# Nanobody mutations at an acidic face of glutaredoxin

This site on glutaredoxin, a small thiol redox protein, mixes acidic side chains with hydrophobic ones and exposed strand backbone. A binder has to cover the nonpolar surface while compensating the charged and polar groups for the water they lose.

Target sequence: MFRIYGKEGCGSCQKLIMVMELLGKEYDYLILGDDFTEDEFEEKFPNKTLLPQVEYDGKYIGNGNETVQYLKEHRIF

Starting nanobody sequence: QVQLQESGGGLVQPGGSLRLSCAASGTIFINNGMGWYRQAPGKERELVASIYSSGRTKYAESVEGRFTISRDNVKNTLYLQMNSLKPEDTAMYYCRDRPYYSWGQGTQVTVSS

In silico complex, binder last:
């Protein structure tokens, strides 16, 4: 299960969501303030300042661009 | 995009119950997450309950144990069962398609003796 940590007003978050939808990938979308706090984000993703941040089955994948690359490398296209 | 239509609001006494519905229509990618929000007069809109594509749910502290979010994927309908209603629950309630930030028109819930 992909988990996407994003926020409202995040262009990169929306781009990733559109890619996931196009590829038919299942994901949970978590929103800063609604689903997690800034402190929880820093604890979970130390030294990461960009959104979105993505994990798959609890394992870190990367930010939005890194996740798109991950999907390409695993022959998702 | 999804068109969202809330219903089921009304006037109810403290301690009463209501069930809100949110009918989704239009082109739909099946359920990447939905939520109920509310906005009381003079306050910011706040998250009340979420349901994720995985089926996980999350509730605001103020409603936990009293409200239950659910969905029917066959009917494309989101529900909010509200029990033990309090005057503080008085607000306009909105459903939302969380990944795309789409909003419905809202349904008014008024809890008053």
């Amino acid at each position: 299960m992909f988990r996407i940590y994003g926020k409202e007003g995040c262009g990169s978050c929306q781009k990733l969501i559109m890619v996931m939808e196009l590829l038919g990938k299942e994901y949970d979308y978590l929103i800063l303030g609604d689903d997690f706090t800034e402190d929880e984000f820093e604890e979970k993703f130390p030294n990461k300042t960009l959104l979105p941040q993505v994990e798959y089955d609890g394992k870190y994948i990367g930010n939005g661009n890194e996740t798109v690359q991950y999907l390409k490398e695993h022959r998702i296209f | 995009q999804v068109q969202l239509q809330e219903s089921g609001g009304g006037l109810v006494q403290p301690g009463g119950s209501l069930r809100l519905s949110c009918a989704a229509s239009g082109t739909i990618f099946i359920n990447n997450g939905m939520g109920w929000y509310r906005q009381a007069p003079g306050k910011e809109r706040e998250l009340v309950a979420s349901i994720y594509s995985s089926g996980r749910t999350k509730y605001a502290e103020s409603v936990e144990g009293r409200f239950t979010i659910s969905r029917d994927n066959v009917k494309n309908t989101l529900y909010l069962q509200m029990n033990s209603l309090k005057p503080e629950d008085t607000a306009m309630y909105y459903c939302r398609d969380r990944p795309y930030y789409s909003w419905g028109q809202g349904t008014q819930v008024t809890v008053s003796s």

All structures and binding changes described here were computed, not measured. Numbering runs sequentially along each chain and follows no antibody scheme. Residues belong to the nanobody unless marked as the target's. Each round was compared with the parent sequence, the best design up to that point.

## CDR1 and CDR2 near target E21 and D28

Round 1 tested N32L, replacing a CDR1 asparagine that hydrogen-bonded to target E21. With this modification, predicted affinity held steady, and the parent sequence was retained. Leucine made no lasting contact, suggesting that the original bond contributed little.

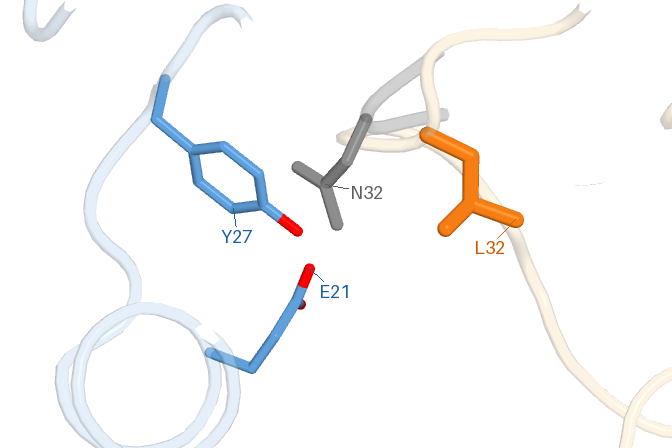
N32L beside target E21 and Y27, with the old side chain in gray, the new one in orange and target residues in blue. These views use one predicted model apiece and draw its polar contacts as dashes; the discussion ignores those that don't recur across predictions.

Round 2 introduced R56N in CDR2, where arginine lay near the similarly charged target R3. The mutation could be thought of as neutral for predicted binding and was not kept. The variant could not be placed reliably, leaving unexplained why removing the charge brought no gain.

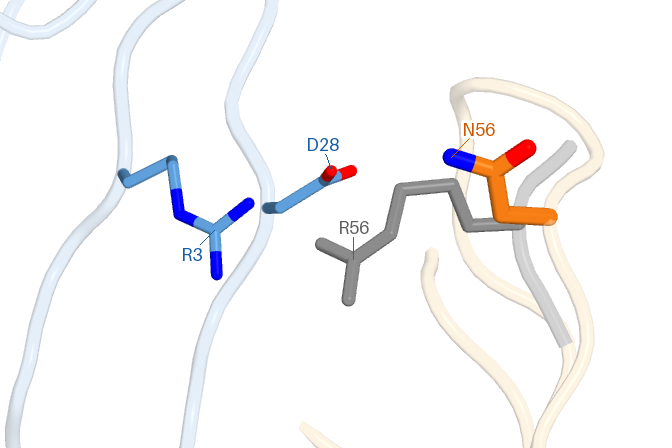
R56N near target R3 and D28.

Round 3 made S53A, at a serine that hydrogen-bonded to target D28 and the backbone of target Y27. The computed binding outlook was positive, and the variant became the parent sequence. Alanine kept only its backbone bond to target D28, while Y101 gained packing against target K7. The hydroxyl's bonds may not have repaid the cost of desolvating it.

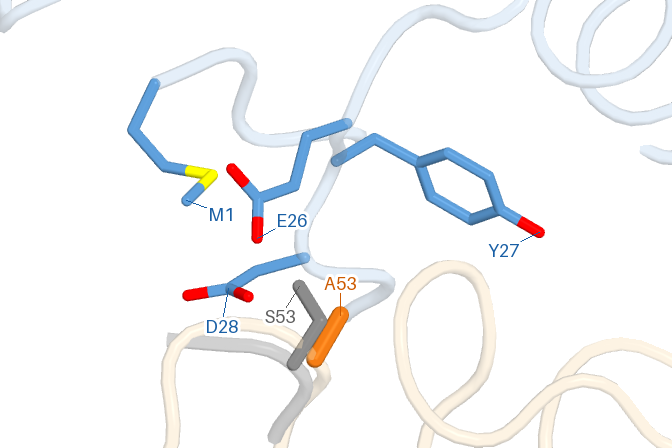
S53A among target M1, E26, Y27 and D28.

Round 4 combined S54T/P99I. S54 touched target M1 and bonded to target D28 through both backbone and side chain, while P99 in CDR3 touched target I17 and made a backbone bond to target Q14. With both installed, the nanobody was a predicted inferior binder and was set aside. I99 preserved proline's contacts, but T54 and A53 lost their backbone bonds to target D28. The branched threonine may have displaced CDR2, although neither mutation was isolated.

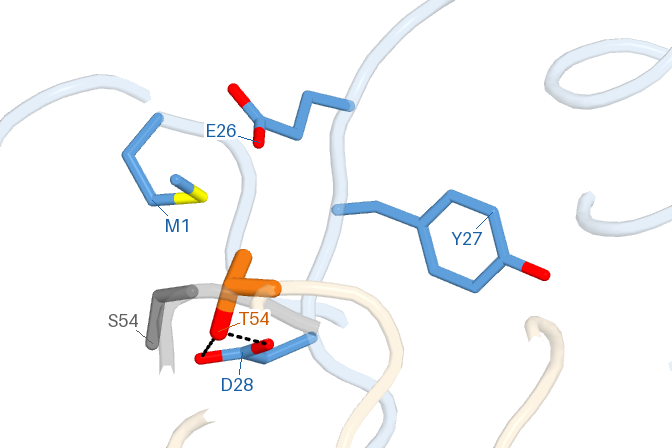
S54T among target M1, E26, Y27 and D28.

## The target strand and the loop bearing D35

Round 5 placed G33T at a CDR1 glycine with no stable target contact. The mutant was classified by prediction as affinity-reducing and was dropped. Threonine bonded to the backbone of target Y29, but R96 lost its salt bridge to target D34 and Y101 lost contacts with target K7 and E8. These losses may have outweighed the new bond.

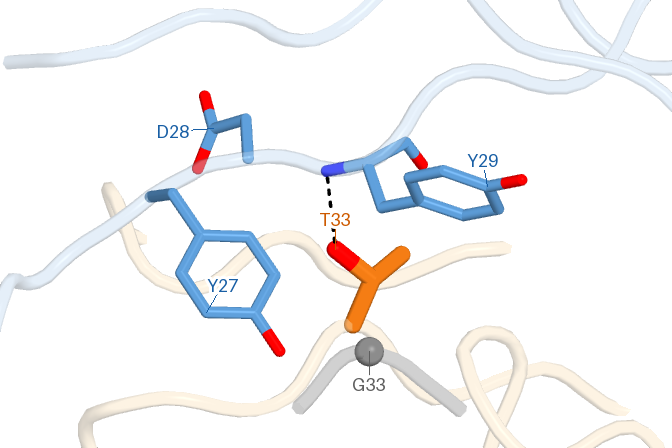
G33T beside target Y27, D28 and Y29.

Round 6 tested Y52F/K58M/Y100E. Y52 lay against target D28, L30 and D35 and hydrogen-bonded to the last, whose backbone also bonded to K58. Y100 touched target I17 and bonded to target E21. In essence, the set pushed predicted binding sharply downward and was discarded. No reliable complex emerged, but removing several hydrogen-bond donors while adding negative charge near an acidic surface was a plausible cause.

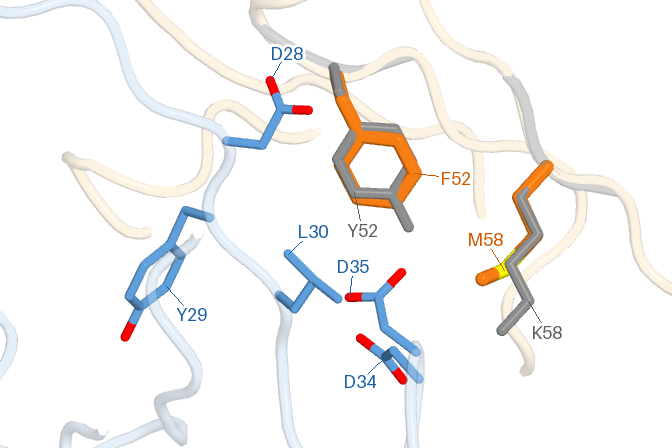
Y52F/K58M overlaid on the parent's pose, near target D28, L30 and D35.

Round 7 paired Y52F/R98K, again removing the hydroxyl bonded to target D35 and replacing an arginine that touched target I31 and formed a salt bridge with target D35. Through these mutations, predicted affinity rose, and both entered the parent sequence. K98 kept arginine's contacts, F52 extended its packing to target Y29, and S50 gained a bond to target D35. Preserving ring and charge probably helped, although neither mutation could be credited alone.

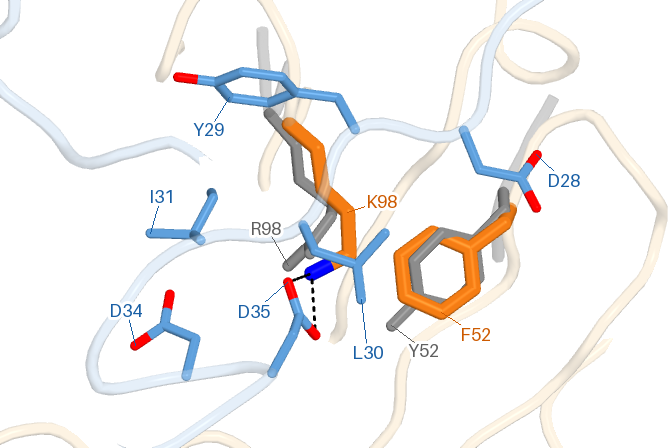
Y52F/R98K with target D28, Y29, L30, I31 and D35.

Round 8 applied F52Q/S54E/K98S to the ring lying along the target strand, the serine bonded to target D28 and the lysine paired with target D35. This amounted to a large downgrade in predicted binding and was rejected. The binding geometry was uncertain. Lost aromatic packing, a lost salt bridge and repulsion between E54 and target D28 could each have contributed.

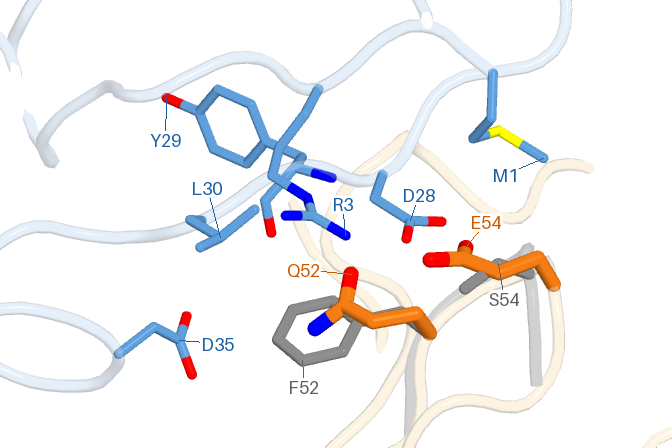
F52Q/S54E overlaid on the parent's pose, near target M1, D28, L30 and D35.

Round 9 repeated G33T in the newer parent sequence, where glycine still had no steady partner. The computed outlook was negative, and glycine stayed. Threonine packed against target Y29 and bonded to its backbone, but F52 lost contact with that residue and Y100 lost its bond to target E21. The added bulk apparently gained contacts at the expense of others.

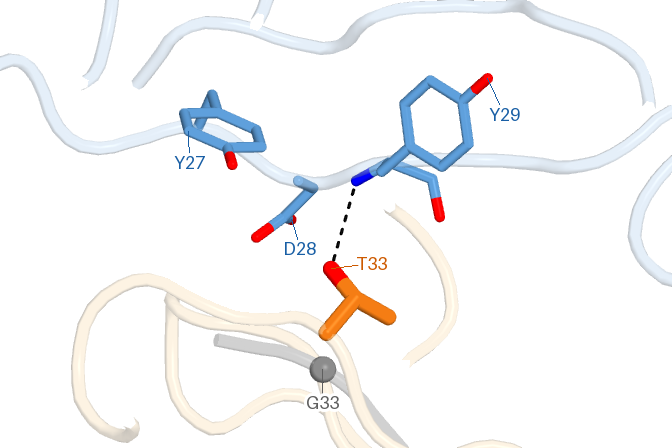
G33T with target Y27, D28 and Y29.

Round 10 combined N32H/G33T/F52Y. N32 only grazed target E21 and Y27, G33 had no partner, and F52 covered target D28, Y29, L30 and D35. With these installed, the nanobody was a predicted superior binder and became the parent sequence. H32 bonded to target E21, T33 to the backbone of target Y29, and Y52 to target D35. Because G33T alone had been unfavorable, its effect probably depended on its neighbors, or they outweighed its cost.

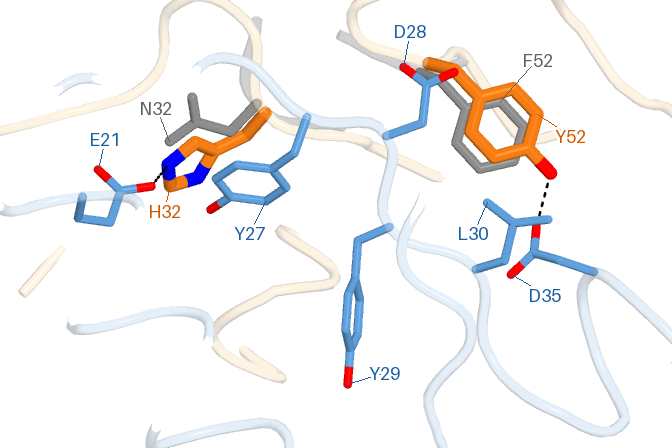
N32H/F52Y with target E21, Y27, D28, L30 and D35.

## CDR3 and neighboring contacts

Round 11 made K98F, at the lysine that touched target I31 and paired with target D35. Prediction classed the mutant as strongly affinity-reducing, and lysine was retained. No dependable pose was obtained. Since both arginine and lysine had formed the salt bridge, loss of positive charge was a likely cause, perhaps compounded by the ring's bulk.

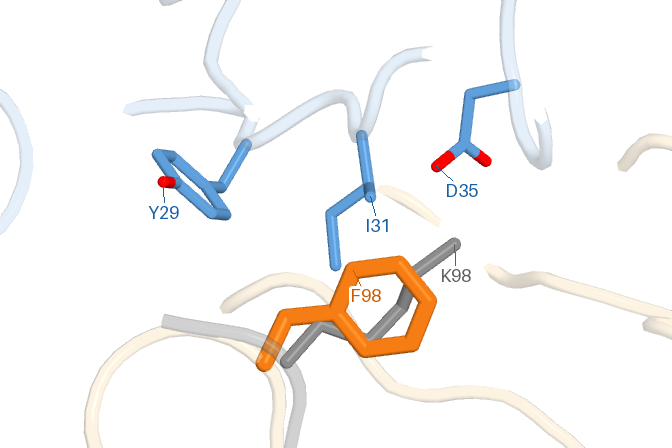
K98F overlaid on the parent's pose, near target Y29, I31 and D35.

Round 12 tested I28T/Y52W/Y101T. I28 had no stable contact, Y52 lay along the strand and bonded to target D35, and Y101 engaged target K7, E8, Y29 and I31. Overall, the set drove predicted binding far downward and was not kept. W52 retained the packing but bonded to the backbone of target Y29 instead, and neither threonine engaged the target. Loss of the Y101 ring was a plausible, though unisolated, explanation.

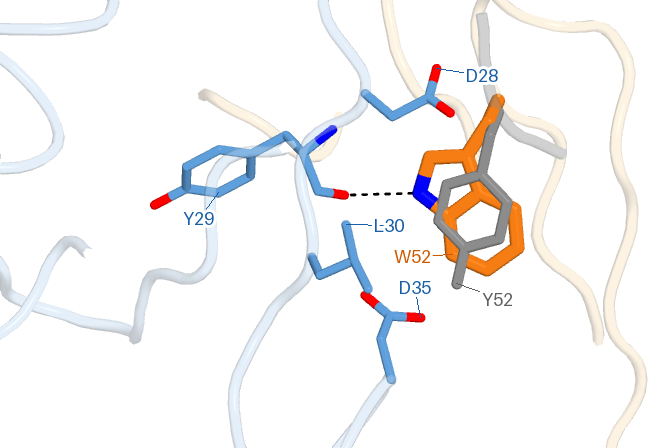
Y52W against target D28, Y29, L30 and D35.

Round 13 introduced Y100L, where tyrosine rested on target I17. Through this change, expected affinity rose, and the variant became the parent sequence. Leucine made no persistent contact, while Y101 gained packing on target Q14 and lost it on target E8 and I31. These contacts did not explain the gain.

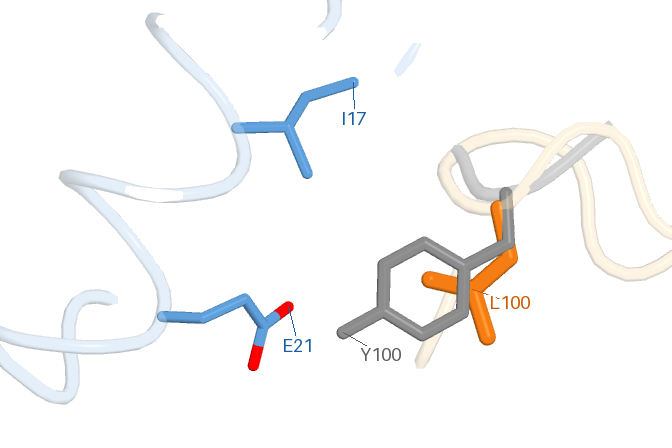
Y100L near target I17 and E21.

## The target helix

Round 14 paired F29T/P99V. F29 lay against target E21, and P99 against target I17, Y27 and Y29. The pair represented a downgrade in predicted binding and was dropped. T29 made no steady contact and V99 no longer reached target Y27, although Y101 regained target E8 and I31. Either packing loss could have been responsible.

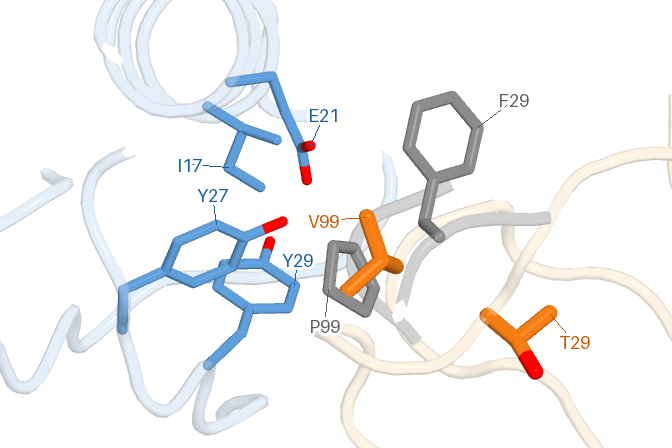
F29T/P99V with target I17, E21, Y27 and Y29.

Round 15 tested F29T alone, removing the ring that rested on target E21. The computed outlook was neutral, and the parent sequence stood. Threonine only brushed target E21, suggesting that the ring was dispensable and that the preceding loss came mainly from P99V.

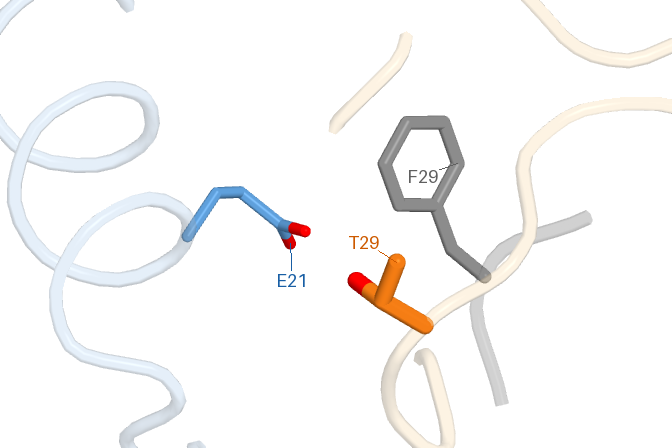
F29T beside target E21.

## The base of CDR2

Round 16 made S50G, at the serine hydrogen-bonded to target D35. With glycine installed, the nanobody was a predicted inferior binder, so serine stayed. Glycine had no lasting contact, and a new bond from K58 to the backbone of target D34 apparently did not compensate.

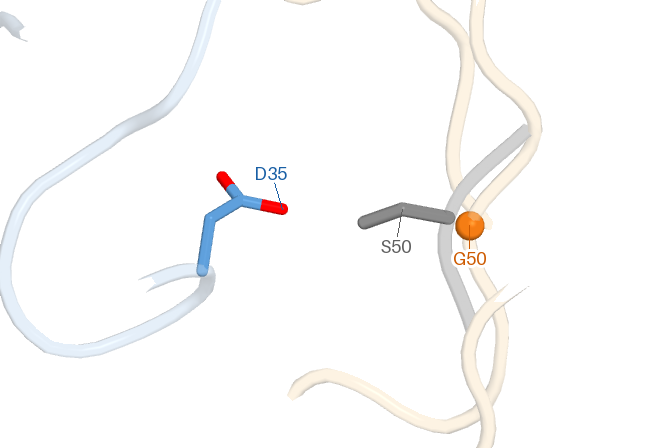
S50G beside target D35.

## The assembled interface

The best design carried N32H/G33T/S53A/R98K/Y100L. It was predicted to bind far better than the starting nanobody, and its interface was modelled with confidence.

Final sequence: QVQLQESGGGLVQPGGSLRLSCAASGTIFINHTMGWYRQAPGKERELVASIYASGRTKYAESVEGRFTISRDNVKNTLYLQMNSLKPEDTAMYYCRDKPLYSWGQGTQVTVSS

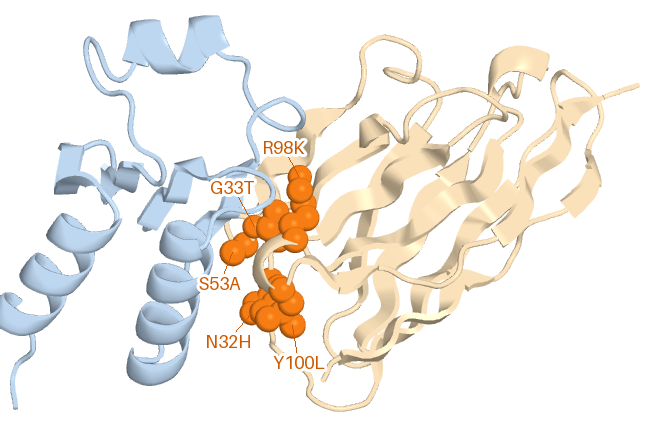
The final complex, with the target in pale blue, the binder in pale orange and side chains that differ from the start as orange spheres.

The predictions favored a binder that surrounded target D35 with a positive side chain at position 98, a serine hydroxyl at 50 and tyrosine or phenylalanine at 52. Nearby, R96 paired with target E8 and D34, although it was never mutated. Along the target strand, they favored alanine at 53 and serine at 54, both with backbone bonds to target D28. Threonine at 33 was favored only in the company of H32 and Y52.

In CDR3, the preferred designs had proline at 99, leucine at 100 and tyrosine at 101, whereas positions 29 and 56 in the other loops tolerated smaller polar residues. The predictions argued against uncharged residues at 98 and glycine at 50. Less directly, through combined mutations, they also disfavored removing the ring at 52 or 101 and bringing new carboxylates to this acidic face.